Engineer: How does a nanobody grip a surface where small hydrophobic side chains and exposed backbone lie among charged groups? The target is ribosomal protein bL21 from Corynebacterium aurimucosum.

Target sequence: MYAIVKTGGKQYKVAEGDLVKVEKIEGEPGSSVALTPVLLVDGATVKSKAADLEKVSVSAEIVEQGKGPKIDILKYKNKTGYKRRLGHRQPVTTLKITGIK

Starting nanobody: QVQLAESGGGLVQPGGSLRLSCSASGGSFGYGRMGWYRQAPGKQRELVASIYPYNGGYTNYADSVKGRFTISRDNVEKRVYLEMNNLKPEDTAVYYCNARTFDDDYWGQGTQVTVSS

Analyst: It has to combine packing with well-placed hydrogen bonds. All structures and binding effects here are computed and would need experimental confirmation. Numbering is sequential along each chain, with no antibody scheme.

Engineer: Where does Phe102Asp, in the binder's CDR3, stand against the starting design?

Analyst: Far behind in predicted binding. Phe102 packs on target Ser57, Ser59, Gly99, Ile100 and Lys101, and its backbone hydrogen-bonds to Lys101. The variant has no reliable pose. A small carboxylate probably cannot replace a ring covering these strands.

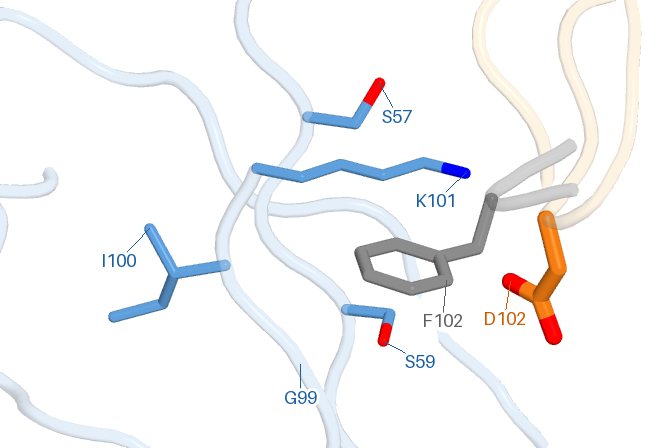
Phe102Asp overlaid on the earlier pose near target Ser57, Ile100 and Lys101, with the old side chain gray, the new orange and target residues blue. Here and below, any dashes link polar atoms that lie close in one sampled model; the text follows the consensus of the predictions, so the two can differ.

Engineer: Tyr52Glu in CDR2: keep or toss?

Analyst: Toss; predicted binding worsens sharply. Tyr52 lies against target Ala34, Leu35, Thr36 and Pro37, while the glutamate variant cannot be placed confidently. This largely nonpolar stretch likely offers little compensation for burying a charge.

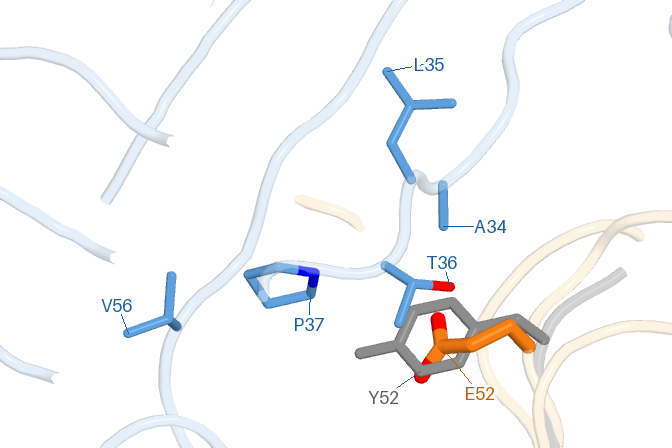
Tyr52Glu overlaid on the earlier pose beside target Ala34 through Pro37.

Engineer: Is Tyr31Met, in CDR1, a stronger binder?

Analyst: No, it is predicted to be about equivalent. Tyr31 only grazes target Ser32, Val33 and Ala34. Methionine packs on the first two and forms a backbone-to-backbone hydrogen bond with Ala34, but the added contact brings no clear advantage.

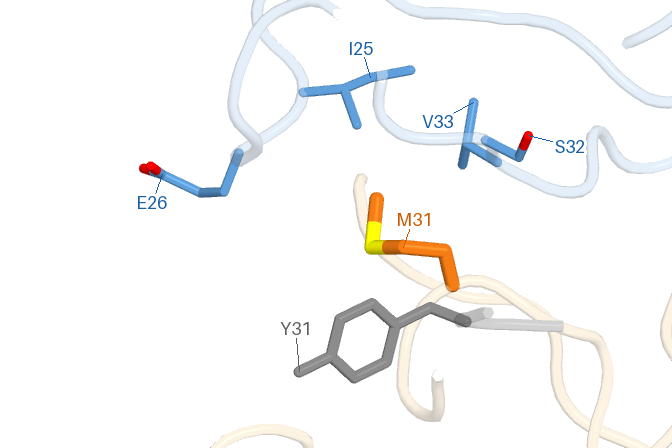
Tyr31Met near target Ser32 and Val33.

Engineer: Where does the next step, Pro53Gly in CDR2 with Thr101Ser in CDR3, stand?

Analyst: Far behind in the predictions, with no dependable pose. Binder Pro53 brushes target Val33 and Ala34, and binder Thr101 has no steady contact. Glycine might loosen CDR2, but the two mutations cannot be judged separately.

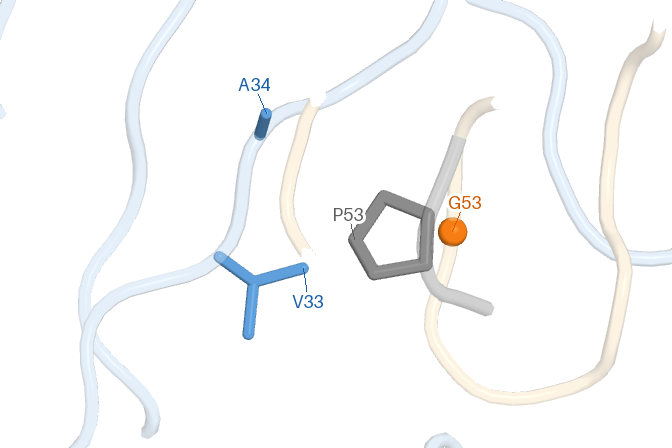
Pro53Gly overlaid on the earlier pose near target Val33 and Ala34.

Engineer: Pro53Leu with Phe102Leu: keep or toss?

Analyst: Toss; expected binding falls steeply and the pose is uncertain. Leucine preserves hydrophobic character, but has neither proline's backbone constraint nor the flat face that Phe102 lays on the target's strands. Either loss could matter.

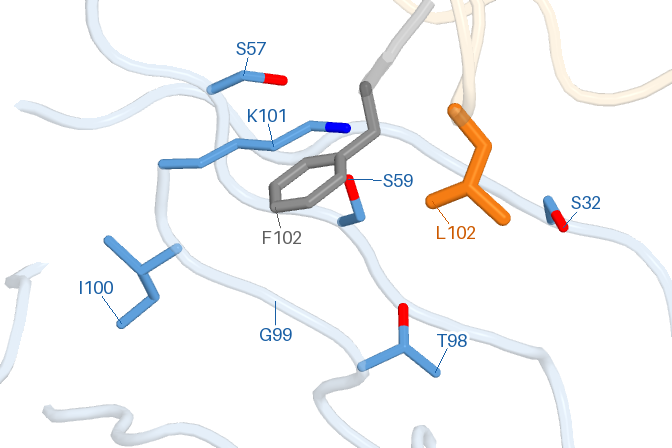
Phe102Leu near target Ser57, Ser59 and Ile100.

Engineer: Does Arg100Met, in CDR3, bind more strongly?

Analyst: No, it is modelled as weaker, without a settled pose. Binder Arg100 hydrogen-bonds to the backbone of Glu54, in a target helix. Methionine is also long, but its side chain cannot donate that bond, which may explain the decline.

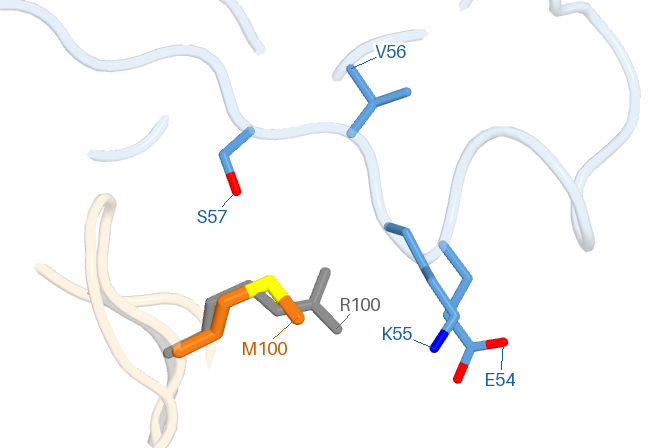
Arg100Met overlaid on the earlier pose near target Glu54 and Lys55.

Engineer: Where does Arg100Lys with Thr101Arg stand?

Analyst: Behind in predicted binding, with no trustworthy placement. Lysine retains the charge, yet may not reproduce arginine's bond to the target's Glu54 backbone. The new arginine, at a binder position without steady contact, could also be responsible.

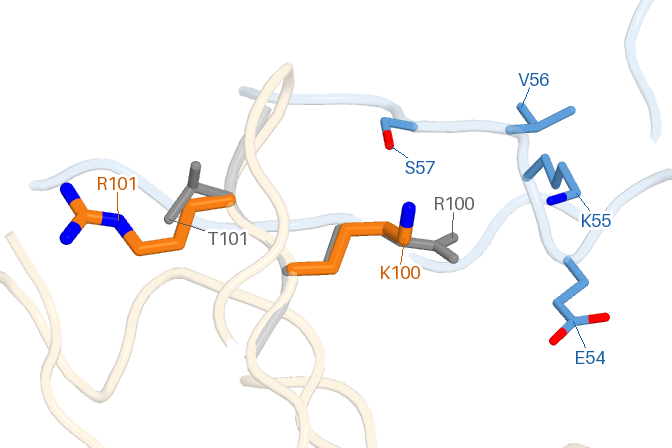
Arg100Lys and Thr101Arg overlaid on the earlier pose near target Glu54 through Ser57.

Engineer: Arg33Lys in CDR1: keep or toss?

Analyst: Either; predicted binding hardly moves, so the arginine stays. It skims target Ala34 and Glu54, whereas lysine forms a salt bridge with Glu54 and bonds to its backbone. Binder Ser50 and Asn60 gain hydrogen bonds to that glutamate while Tyr37 loses one, suggesting a rearrangement with little net benefit.

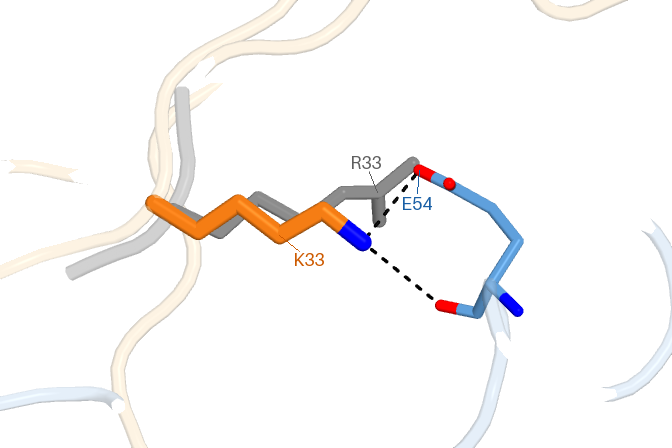
Arg33Lys beside target Glu54.

Engineer: Is Met34Asp, also in CDR1, stronger?

Analyst: No, about equivalent in the model. Neither residue makes steady contact with the target, which probably explains the indifference. That does not establish whether the nanobody's fold tolerates the charge.

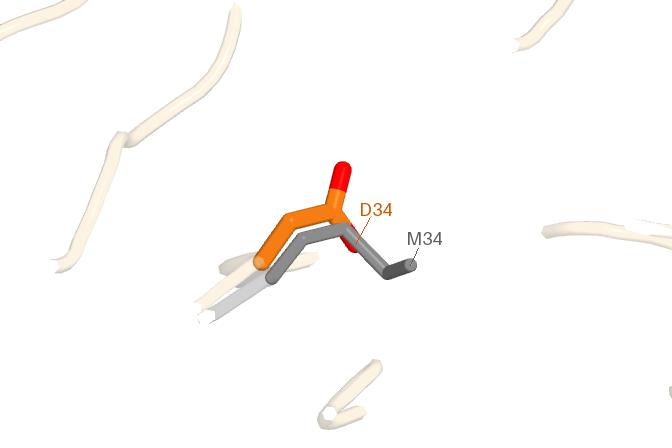
Met34Asp, with no target residue close enough to draw.

Engineer: Where does Arg100Asn with Phe102Gln stand?

Analyst: Far behind, by prediction, and no convincing pose emerges. These amides replace both the long donor reaching the target's Glu54 backbone and the ring covering its strands. Polarity alone seems a poor substitute, though each mutation's share is unknown.

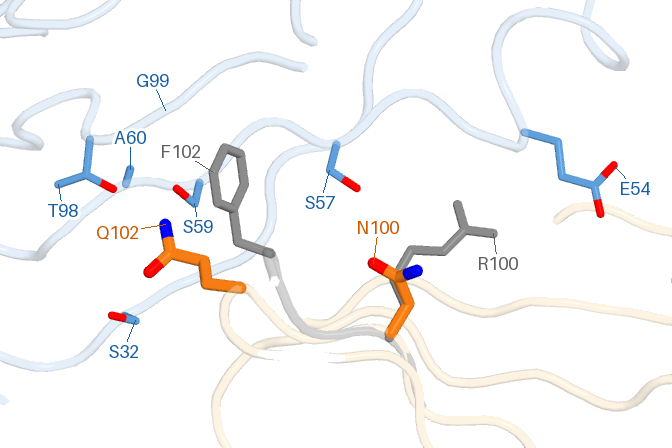
Arg100Asn and Phe102Gln overlaid on the earlier pose near target Glu54, Ser57 and Ser59.

Engineer: Tyr52Phe: keep or toss?

Analyst: Toss; computed binding worsens and the pose becomes unreliable. Only the hydroxyl is removed from the ring lying on target Ala34 through Pro37. Tyr52 shows no hydrogen bond to the target, so the contacts leave this loss unexplained.

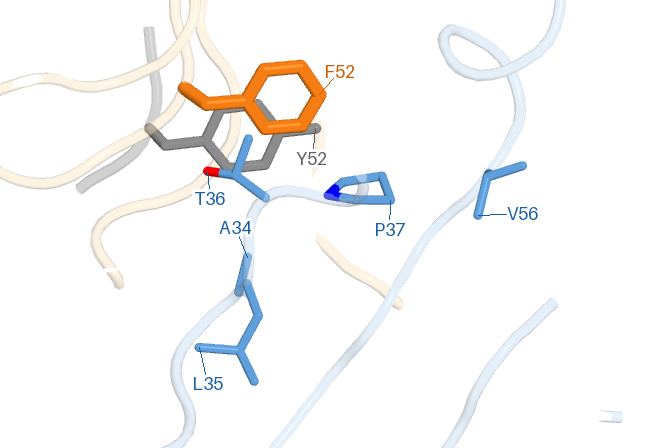
Tyr52Phe beside target Ala34 through Pro37.

Engineer: Is Tyr31Arg a stronger binder?

Analyst: No, its predicted binding is about the same. In place of tyrosine's glancing contact, arginine packs on target Ser32, hydrogen-bonds to the Glu26 backbone and pairs backbones with Ala34. As with methionine, this position seems tolerant of a long side chain. The starting sequence remains the working design.

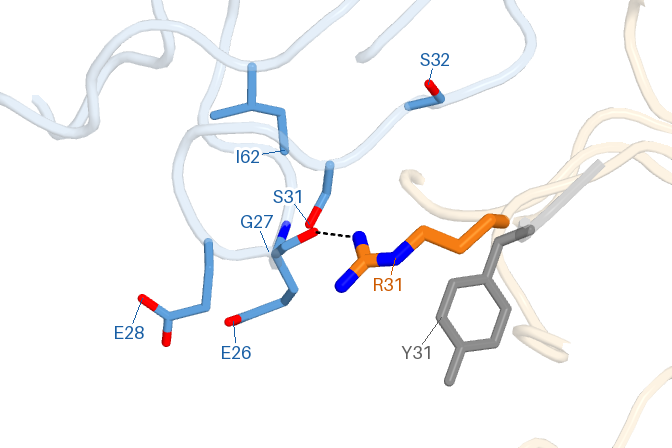
Tyr31Arg near target Glu26 and Ser32.

Engineer: Where does Ser50Tyr with Tyr58Asp, both in CDR2, stand?

Analyst: Ahead in predicted binding, so the pair enters the working design. Ser50 has no steady contact, while Tyr50 packs on target Glu54. Tyr58 packs on target Lys6, Thr7 and Thr36 and bonds to the Gly9 backbone; Asp58 instead forms a salt bridge with Lys6 and both packs on and hydrogen-bonds to Thr36.

Binder Tyr31 also gains a backbone bond with target Ser32, and binder Arg33 bonds to the Glu54 backbone. Added packing and charge pairing are both plausible contributors, but neither mutation is tested alone.

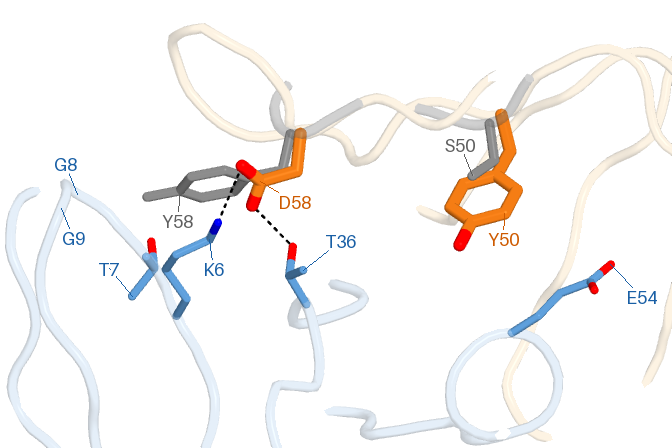
Ser50Tyr and Tyr58Asp near target Lys6, Thr36 and Glu54.

Engineer: Arg100Pro: keep or toss?

Analyst: Toss; predicted binding drops far below the new working design, with no secure pose. Proline cannot donate arginine's hydrogen bond to the target's Glu54 backbone, and it may also distort CDR3.

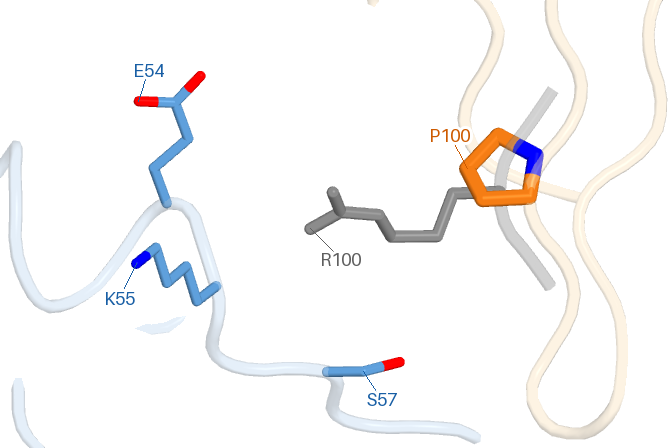
Arg100Pro near target Glu54, Lys55 and Ser57.

Engineer: Is Asp103Glu, in CDR3, stronger?

Analyst: Yes, it is predicted to be stronger and joins the working design. Both acids make only marginal contact with target Lys101. The longer side chain might bring its charge nearer that lysine, but no salt bridge appears, and the contacts do not account for the gain.

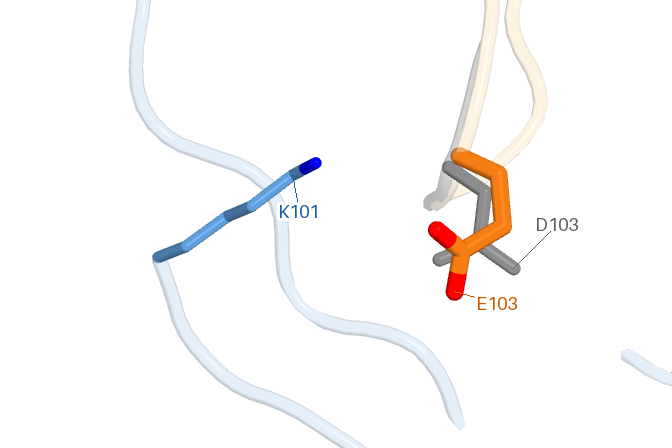
Asp103Glu near target Lys101.

Engineer: Where does Tyr52Ile stand?

Analyst: Far behind in modelled binding, with its placement unresolved. Isoleucine is hydrophobic, but its short, branched shape probably cannot span target Ala34 through Pro37. Together with glutamate and phenylalanine, it suggests a preference for tyrosine as a whole.

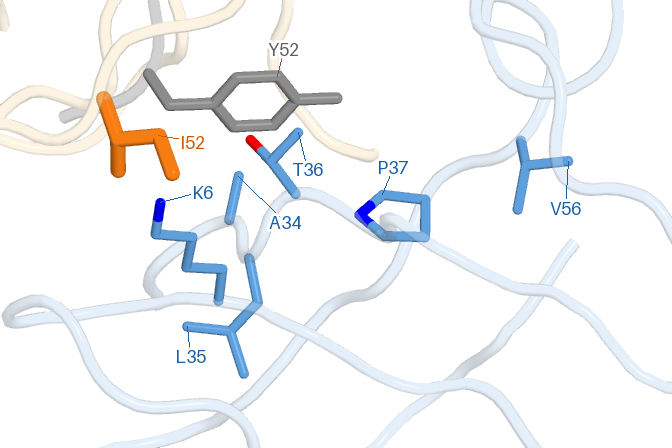
Tyr52Ile beside target Ala34 through Pro37.

Engineer: Tyr31Pro with Arg33Leu: keep or toss?

Analyst: Toss; expected binding is much worse and the pose is in doubt. In the working design, Tyr31 packs on target Gly27, Ser31 and Val33 and pairs backbones with Ser32 and Ala34, while binder Arg33 bonds to the Glu54 backbone. Proline lacks a backbone NH and leucine lacks a side-chain donor, so either could disrupt this network.

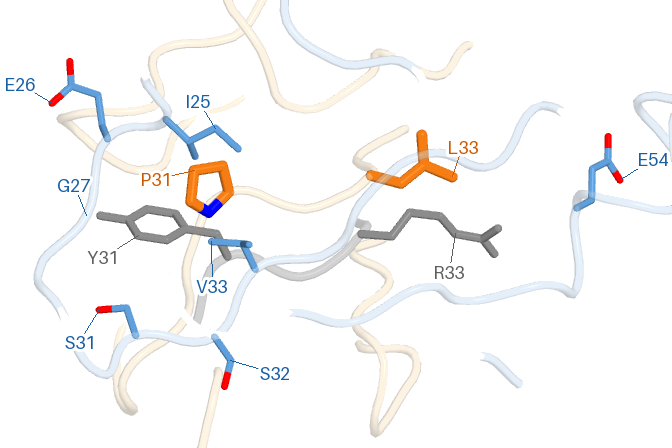
Tyr31Pro and Arg33Leu near target Ser32, Val33 and Glu54.

Engineer: Is Tyr54Thr, in the binder's CDR2, stronger?

Analyst: Yes, stronger by prediction, and it is carried forward. Tyr54 packs on target Thr7, Ile25 and Leu35 and hydrogen-bonds to the Lys6 backbone and to Thr36, including its backbone. Threonine keeps only the packing on Thr7 and Ile25, while binder Asn55 gains a bond to the target's Lys24 backbone. The smaller residue may let the loop settle more comfortably despite making fewer contacts.

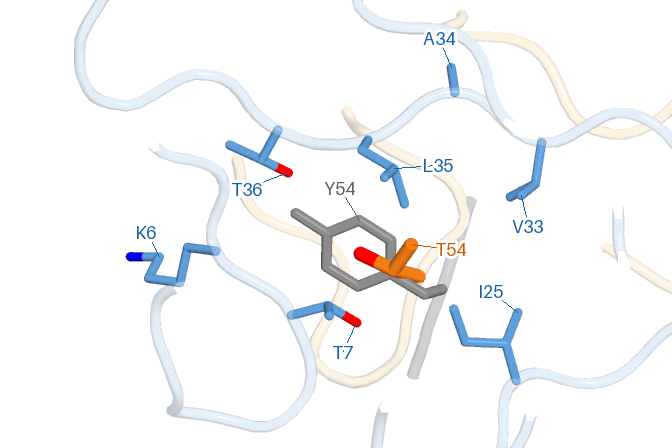
Tyr54Thr near target Thr7, Ile25 and Thr36.

Engineer: Where does Gly32Leu in CDR1 with Phe102Arg stand?

Analyst: Far behind in predicted binding. Gly32 lightly touches target Ala34; leucine has no steady contact. Arg102 retains the backbone bond to target Lys101 but packs only on Ser59. Binder Arg33 and Arg100 gain salt bridges with target Glu54. Binder Tyr31 trades its backbone bond to target Ser32 for packing, and binder Thr54 loses target Thr7. Lost aromatic packing may outweigh the new bridges, though Leu32 could also contribute.

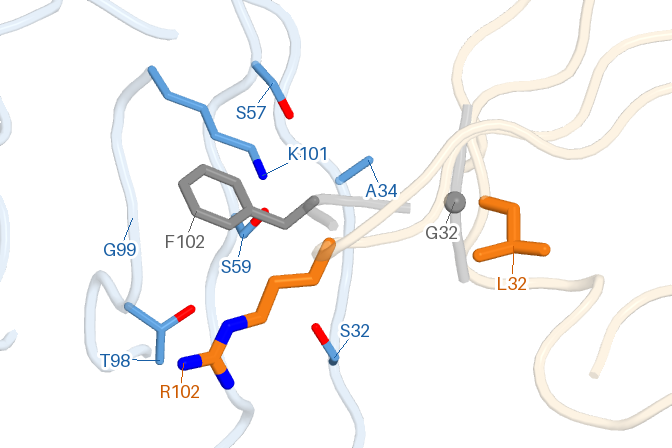
Gly32Leu and Phe102Arg near target Ala34, Ser59 and Lys101.

Engineer: Which design comes out best overall?

Analyst: The one carrying Ser50Tyr, Tyr54Thr, Tyr58Asp and Asp103Glu. It is predicted to bind far better than the start, with moderate confidence in its interface.

Final nanobody: QVQLAESGGGLVQPGGSLRLSCSASGGSFGYGRMGWYRQAPGKQRELVAYIYPTNGGDTNYADSVKGRFTISRDNVEKRVYLEMNNLKPEDTAVYYCNARTFEDDYWGQGTQVTVSS

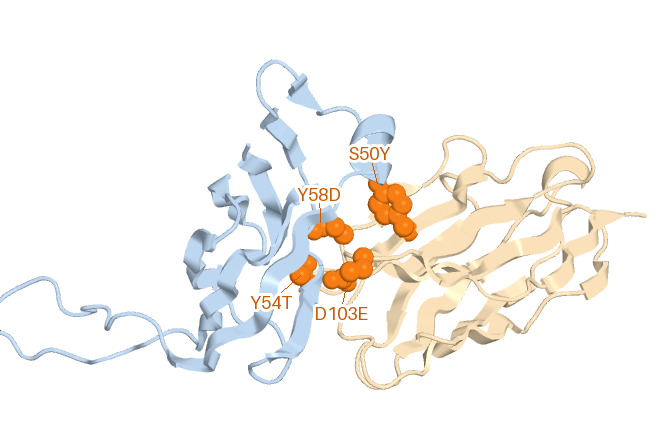
The final complex, with the target pale blue, the binder pale orange and side chains differing from the start as orange spheres.

Engineer: What does this target want from a binder?

Analyst: The predictions favor aromatic cover at two places: binder Tyr52 over target Ala34 through Pro37, and Phe102 over the strands bearing Ser57 and Ile100. Around target Glu54, they favor donors, with binder Arg100 and Arg33 reaching its backbone and Tyr37 also hydrogen-bonding, while Leu47 and Tyr50 supply packing.

Elsewhere on the binder, they favor a compact threonine at 54, glutamate at 103 and, in company with Tyr50, an aspartate at 58 facing target Lys6. Position 31 accepts varied long side chains, and its backbone pairs with a target strand.

They argue against replacing Tyr52, Arg100 or Phe102, even with similar residues. More tentatively, since the evidence comes from paired mutations, they discourage removing Pro53 or putting proline at 31. Extra hydrogen bonds or salt bridges alone do not reliably improve predicted binding.